User: How can a small binder cover a sheet of exposed leucines and isoleucines while also satisfying the acidic side chains and backbone groups around it? The target is a TonB-dependent receptor plug domain-containing protein from Bacillus, possibly just one domain of it.

Target sequence: MIESLILVEGQNISTEALRSMSLGNAKQLVIGVTTSAKGVILQVNATSSSYLGSALLEISQVPGVTNVLTLKLENTQ

Starting minibinder, 69 residues: SPLPLRVTVRGRTFEATSAEEMRRKVADFLREQGSSPRTLRKAARQVDALAESVRILNEPLRVELDLPQ

Computed backbone of the complex, before any changes:
């Protein structure tokens, strides 16, 4: 299991769209919106880096998203 | 007491109790490594995202930053 925090950056990003989308073999949880209003923080859990990469690609296609930044949680296995 | 932030950058681990302190430590390290201003800005954004996550989750977290070489 790979656990990551994902900063989704852009403008007018729907948190409902991020919460409700199906990411196949990955699972996402909306953690919150940044204080600066620059983005949305998700936790994305995937069983492989390939599934994580596919999930990030799908997230990047959500309307308003201009960039996706990944922070890998180190206590994850 | 504030929850610690723990960050790994290119194999080096940093600890701080504020986003400002962590940004400074990481920026200093990346400058010594010759990193571009774009890389420094990307690192700062990731540190801020970590700090927000620690605040929202109310848990200490340890993360590895995603930066180009």
């Amino acid at each position: 299991m790979i656990e990551s925090l994902i900063l989704v950056e852009g403008q007018n990003i729907s948190t409902e769209a991020l919460r409700s989308m199906s990411l196949g073999n990955a699972k996402q949880l909306v953690i919150g919106v940044t204080t600066s209003a620059k983005g949305v923080i998700l936790q994305v859990n995937a069983t492989s880096s390939s599934y994580l990469g596919s999930a990030l690609l799908e997230i990047s296609q959500v309307p308003g998203v201009t960039n996706v930044l990944t922070l890998k949680l180190e206590n994850t296995q | 007491s504030p929850l610690p932030l723990r960050v790994t950058v290119r194999g080096r681990t940093f600890e701080a109790t504020s986003a400002e302190e962590m940004r400074r430590k990481v920026a200093d390290f990346l400058r010594e490594q010759g990193s571009s201003p774009r890389t420094l800005r990307k690192a700062a954004r990731q540190v801020d995202a970590l700090a927000e996550s620690v605040r929202i989750l109310n848990e200490p977290l340890r993360v590895e930053l995603d930066l180009p070489q």

Advisor: The starting design lays its second helix across that hydrophobic face and pairs its third strand with the target backbone at Lys72 and Glu74. All structures and binding outcomes here are computed predictions, with nothing measured.

User: In the first trial, does S53T outperform the starting design?

Advisor: Yes, it is predicted to bind better. On helix 2, serine only grazes target Leu5 and Ile41, whereas threonine rests against Leu5, probably helped by its extra methyl group. Binder Gln46 also gains a hydrogen bond to the target's Thr70 backbone. This becomes the parent, the best design so far, on which further mutations are made.

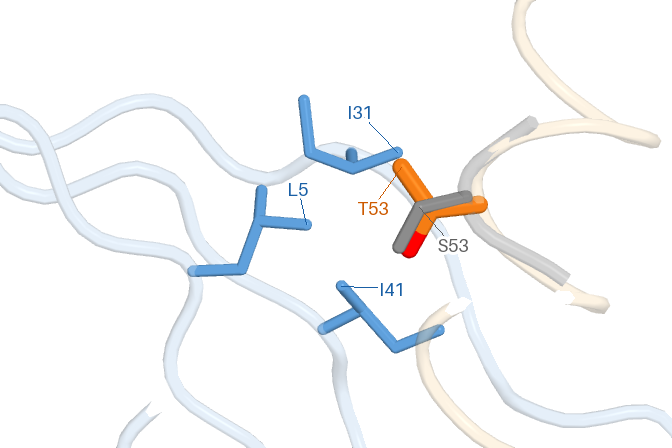
S53T beside target Leu5, Ile31 and Ile41, with the old side chain gray, the new one orange and target residues blue. Dashes in these pictures mark polar contacts in a single prediction; a bond that most other predictions lack is treated as absent in the text.

User: Would R62E with L65P strengthen the grip?

Advisor: No, the predicted grip is far weaker. In the parent's strand 3, Arg62 pairs with the target's Glu74 backbone and Leu65 touches target Leu71. The variant has no reliable pose to inspect. Glutamate might repel Glu74 and proline might disrupt the strand, but their effects cannot be separated.

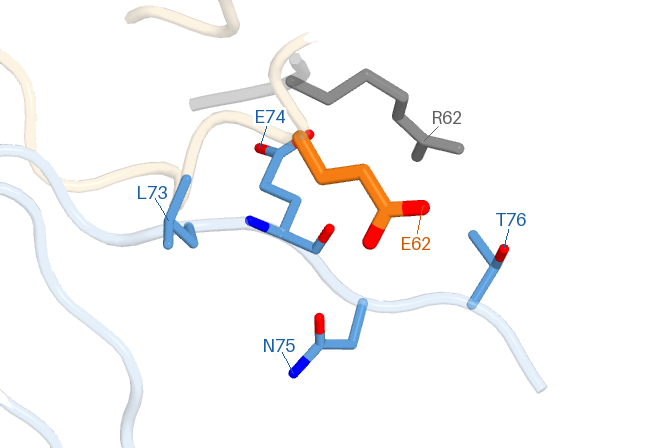
R62E, with the variant laid onto the parent's pose, near target Leu73, Glu74, Asn75 and Thr76.

User: Suppose I claim that R62L with L65M binds better than the parent. Do you agree?

Advisor: I disagree; it is predicted to bind worse. Leu62 keeps the backbone bond and leans on target Glu74 and Thr76, while Met65 still meets target Leu71. Binder Thr8 loses its hydrogen bond to Glu74. That loss, or removing a positive charge near this acid, may outweigh the added packing.

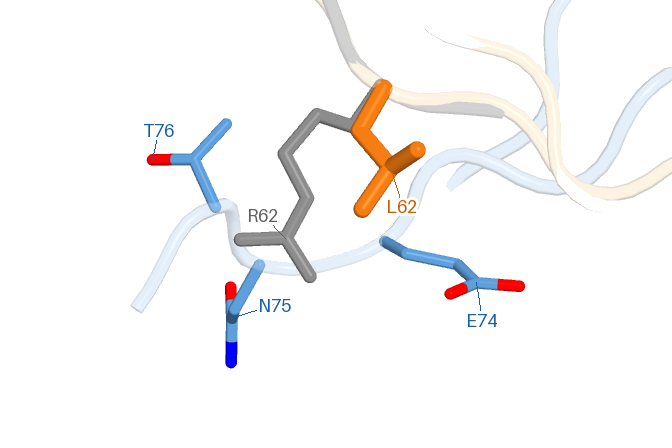
R62L beside target Glu74, Asn75 and Thr76.

User: Is L57A worth pursuing for binding?

Advisor: No, modelled binding is worse. Leu57 on helix 2 lies against target Ile31, whereas alanine makes no lasting contact and the binder adopts a different pose. The leucine plausibly helps hold the helix in place.

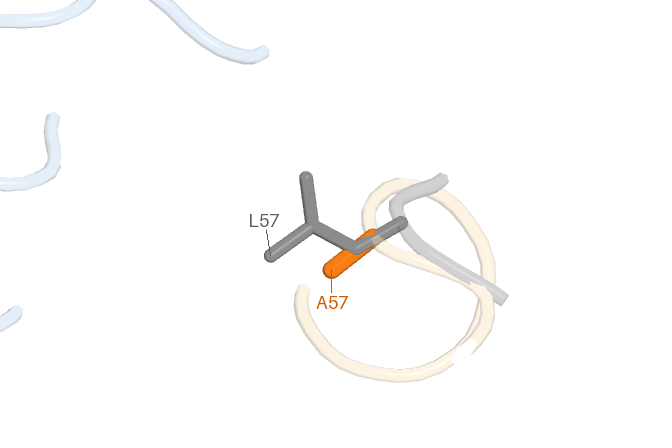
L57A, with the old binder laid onto the new pose and no target residue close enough to draw.

User: Does D66L outperform the parent?

Advisor: No, they are predicted to perform alike. Asp66, in a binder loop, touches target Thr70, and leucine reaches both Thr70 and Lys72. The extra contact brings no evident benefit, so aspartate stays.

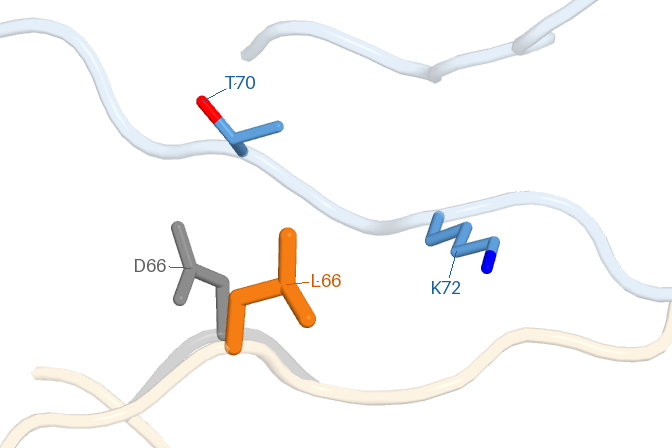
D66L beside target Thr70 and Lys72.

User: Would K42L tighten the binder's hold?

Advisor: No, it loosens the predicted hold. Lys42 on helix 2 rests on target Leu69, which leucine only brushes. Binder Gln46 also loses its Leu69 contact and its bond to the target's Thr70 backbone. New contacts farther along the helix apparently fail to compensate.

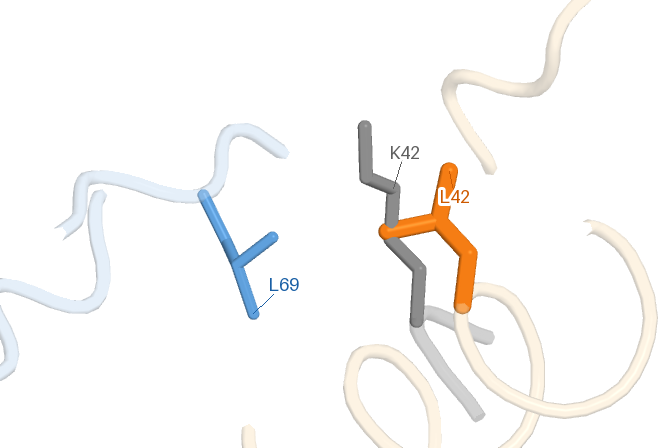
K42L beside target Leu69.

User: The next claim is that R45K with D66N makes a better binder. Agree or disagree?

Advisor: Disagree; computed binding is worse. On helix 2, lysine preserves arginine's salt bridge to target Glu9 and its contact with Leu69, but Asn66 scarcely reaches target Thr70. The binder's Gln46 again loses its bond to the target backbone, and its Leu65 leaves target Leu71. Neither mutation can be blamed alone.

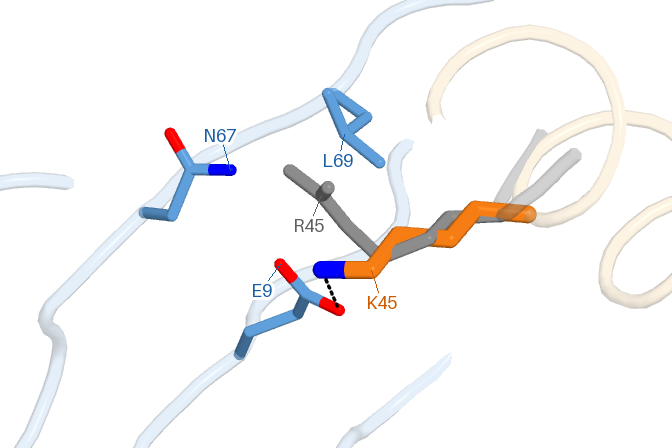
R45K beside target Glu9, Asn67 and Leu69.

User: Is K42F worth taking further?

Advisor: No, it is expected to bind far worse. Phenylalanine touches target Leu69 as lysine does, yet binder Gln46 loses its backbone bond, and binder Arg45 and Leu65 lose some packing. The ring may unsettle its neighbours, though the contacts do not explain so large a drop.

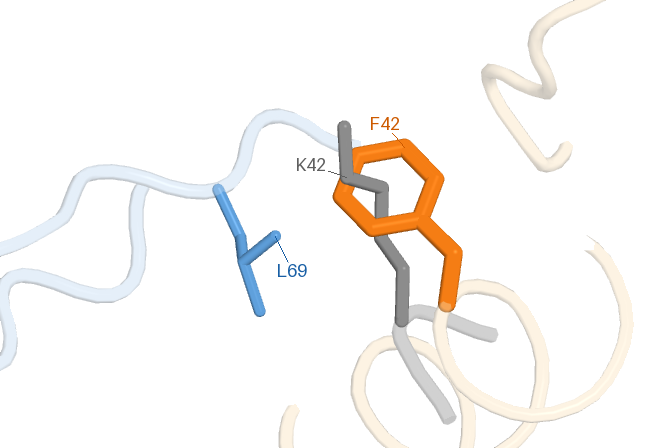
K42F beside target Leu69.

User: Does Q46R beat the parent at binding?

Advisor: No, it is predicted to fall far short. Gln46 on helix 2 lies against target Leu69 and Leu71 and bonds to the Thr70 backbone. Arginine, in a different pose, forms a salt bridge with target Glu3, touches Leu5 and hydrogen-bonds to Gln43. These seem poor replacements for the original arrangement.

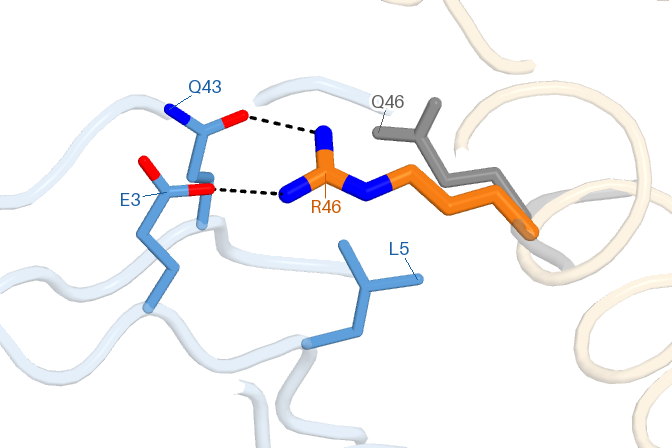
Q46R, with the old binder laid onto the new pose, near target Glu3, Leu5 and Gln43.

User: Would K42L together with V63I strengthen binding?

Advisor: No, predicted binding weakens greatly. On strand 3, Val63 touches target Leu71, and isoleucine adds Lys72 and Leu73. However, the pose shifts, binder Arg45 loses packing and Gln46 loses its backbone bond. Since K42L alone costs less, the bulkier Ile63 probably adds to the harm.

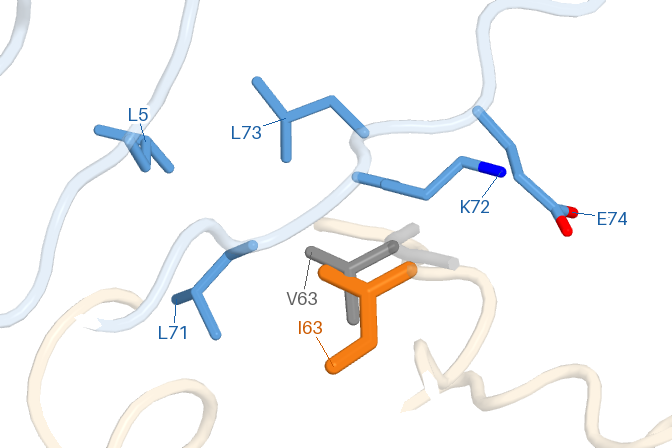
V63I among target Leu5, Leu71, Lys72, Leu73 and Glu74.

User: Would you agree that E64D binds better than the parent?

Advisor: I would not; the predictions are about equal. Either acid on strand 3 pairs with the target's Lys72 backbone and sits near the like charge of target Glu74. Shortening the side chain changes neither feature, and Glu64 stays.

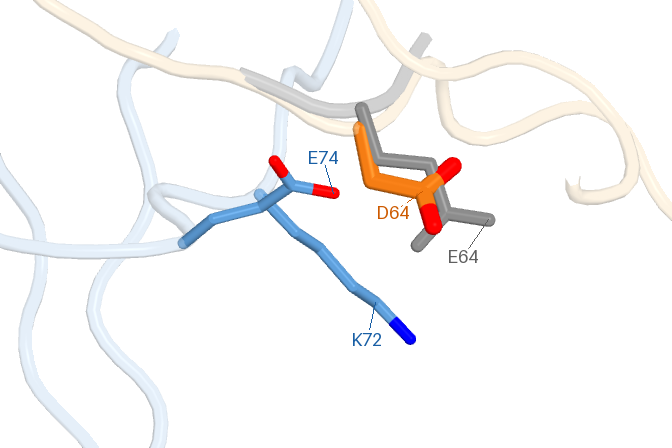
E64D beside target Lys72 and Glu74.

User: Is R62F with E64K worth pursuing?

Advisor: No, it is modelled to bind worse. Both backbone bonds survive, Phe62 adds contact with target Thr76, and Lys64 removes the like-charge pairing with target Glu74. These contacts do not explain the decline. Every trial replacing binder Arg62 fares worse, but each includes a second mutation.

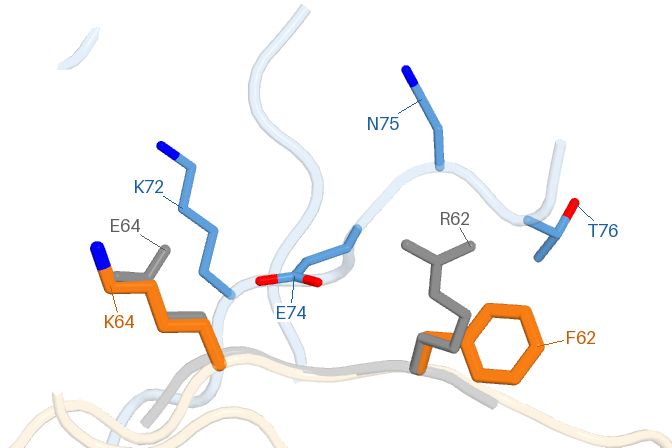
R62F and E64K beside target Lys72, Glu74, Asn75 and Thr76.

User: Does R6H with A49F outperform the parent?

Advisor: Yes, its predicted binding is better. Ala49 on helix 2 reaches only target Leu7, while phenylalanine spans Leu5, Ile6, Leu7, Ile41, Leu69 and Leu71. Position 6 on binder strand 1 has no steady target contact either way. Covering the hydrophobic face is therefore the likely explanation, although A49F is not tested alone. Both mutations join S53T in the parent.

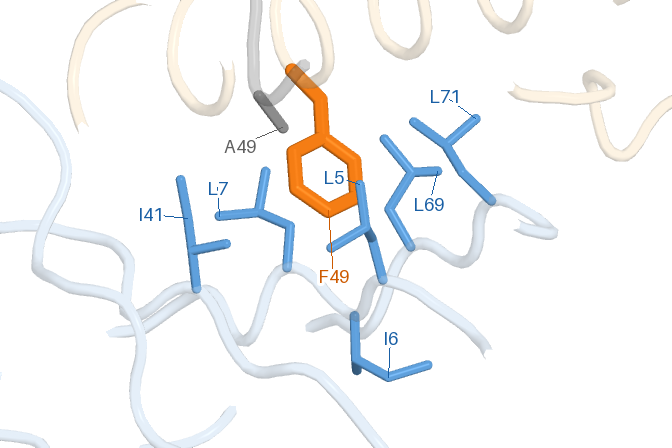
A49F among target Leu5, Ile6, Leu7, Ile41, Leu69 and Leu71.

User: Would T53I with V63H improve the grip?

Advisor: No, the computed grip is much weaker. The parent's Thr53 meets target Leu5 and Ile41, and its Val63 meets target Leu71, but the variant cannot be placed with confidence. Isoleucine could crowd the helix, or polar histidine could suit the hydrophobic surface poorly.

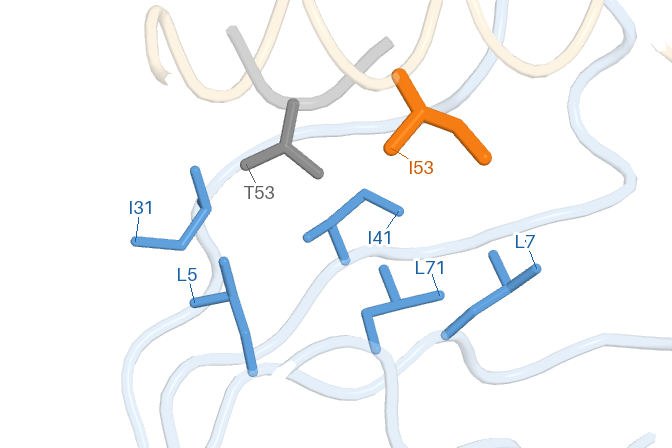
T53I with target Leu5, Leu7, Ile31, Ile41 and Leu71.

User: Take the claim that K42L with Q46K is a better binder. Does it hold?

Advisor: Yes, it is predicted to bind better. In this parent, Gln46 touches target Leu71 but lacks the bond to the Thr70 backbone. Lysine keeps the contact and restores the bond, plausibly because its flexible chain brings an amine to the carbonyl. Binder Lys42 has already lost its contact with target Leu69, so leucine, which just skims that residue, may now cost less than before. Both mutations carry forward.

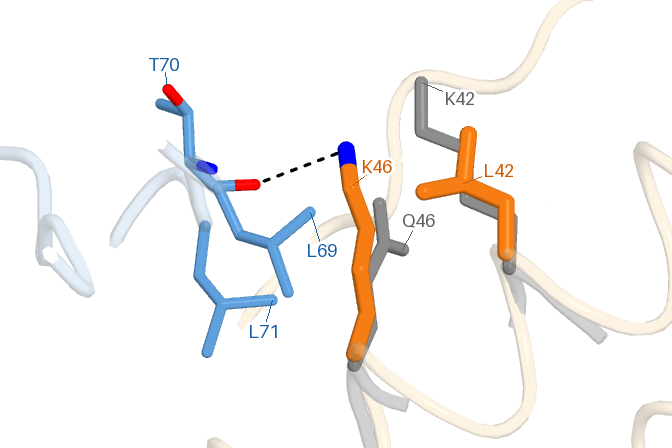
Q46K and K42L beside target Leu69, Thr70 and Leu71.

User: Is L61F worth keeping for binding?

Advisor: No, predicted binding is worse. Leu61 on strand 3 lightly touches target Leu5 and Leu73, and phenylalanine presses on both. Meanwhile binder Thr53 loses target Leu5, and binder Glu52 loses target Thr34. The ring may gain its place at the helix's expense.

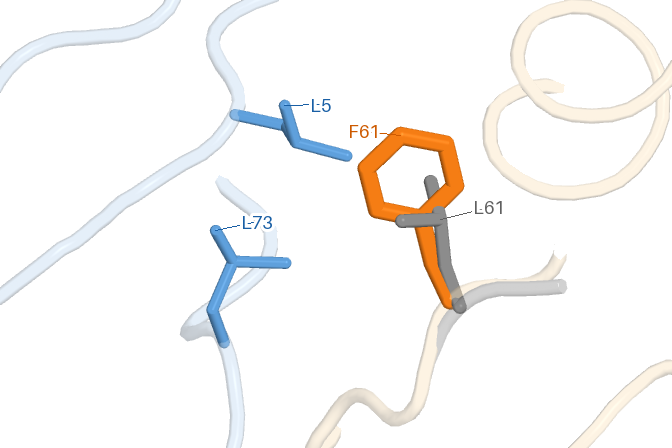
L61F beside target Leu5 and Leu73.

User: Does R45D with L57W do better than the parent?

Advisor: No, it is predicted to bind far worse. Binder Arg45's salt bridge to target Glu9 disappears, and aspartate only grazes target Leu71 and Leu73 in a different pose. Position 57 leaves target Ile31, with tryptophan settling around Leu7, Glu9 and Ile41. Charge reversal, added bulk or both could drive the rearrangement.

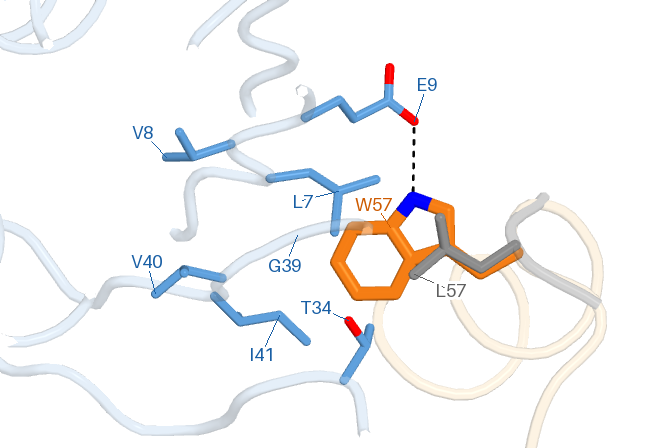
L57W, with the old binder laid onto the new pose, near target Leu7, Glu9, Thr34 and Ile41.

User: Would F49I strengthen the hold?

Advisor: No, the modelled hold weakens. Isoleucine retains target Leu7, Leu69 and Leu71 but gives up Leu5, Ile6 and Ile41. This supports the idea that the ring's breadth matters.

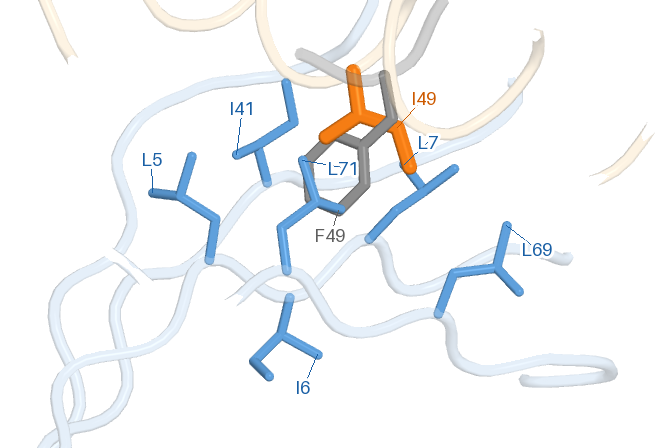
F49I among target Leu5, Ile6, Leu7, Ile41, Leu69 and Leu71.

User: Agree or disagree: F49W binds better than the parent?

Advisor: Disagree; it is expected to bind far worse. Tryptophan keeps target Leu7 and Ile41 but trades Leu5, Ile6, Leu69 and Leu71 for Lys38, Gly39 and a hydrogen bond to Glu9. It seems too large for phenylalanine's seat and reaches toward more polar ground.

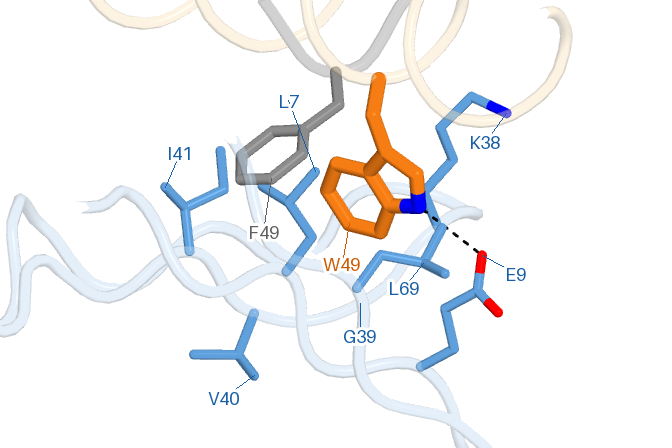
F49W near target Leu7, Glu9, Lys38, Gly39 and Ile41.

User: Which design is best overall?

Advisor: The one carrying R6H, K42L, Q46K, A49F and S53T. It is predicted to bind far better than the starting design, with a confidently modelled interface.

Final sequence: SPLPLHVTVRGRTFEATSAEEMRRKVADFLREQGSSPRTLRLAARKVDFLAETVRILNEPLRVELDLPQ

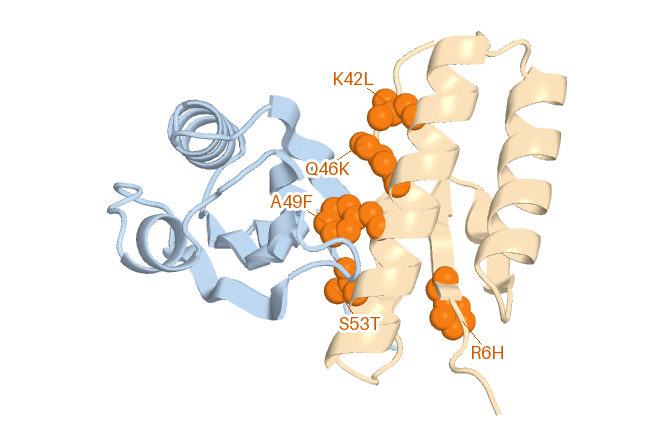
The final complex, with the target pale blue, the binder pale orange and side chains that differ from the start as orange spheres.

User: What does this target want from a binder?

Advisor: The predictions favor a helix fitted closely to the hydrophobic sheet. On the binder, that means phenylalanine at 49, where isoleucine covers less and tryptophan sits differently, a small threonine at 53, and leucine at 57 against target Ile31. Around them, binder Arg45 pairs with target Glu9, binder Lys46 (introduced with Leu42) bonds to the target's Thr70 backbone, and binder Glu52 and Arg55 bond to target Thr35.

They also favor keeping strand 3 paired through the backbone of binder positions 62 and 64, with a compact valine between them and either acid at 64. Avoid arginine at 46 and extra bulk at 61 or 63, and be wary of phenylalanine at 42, proline in the strand or acids at 45 and 62. An added contact often fails to improve predicted binding when its neighbours lose theirs.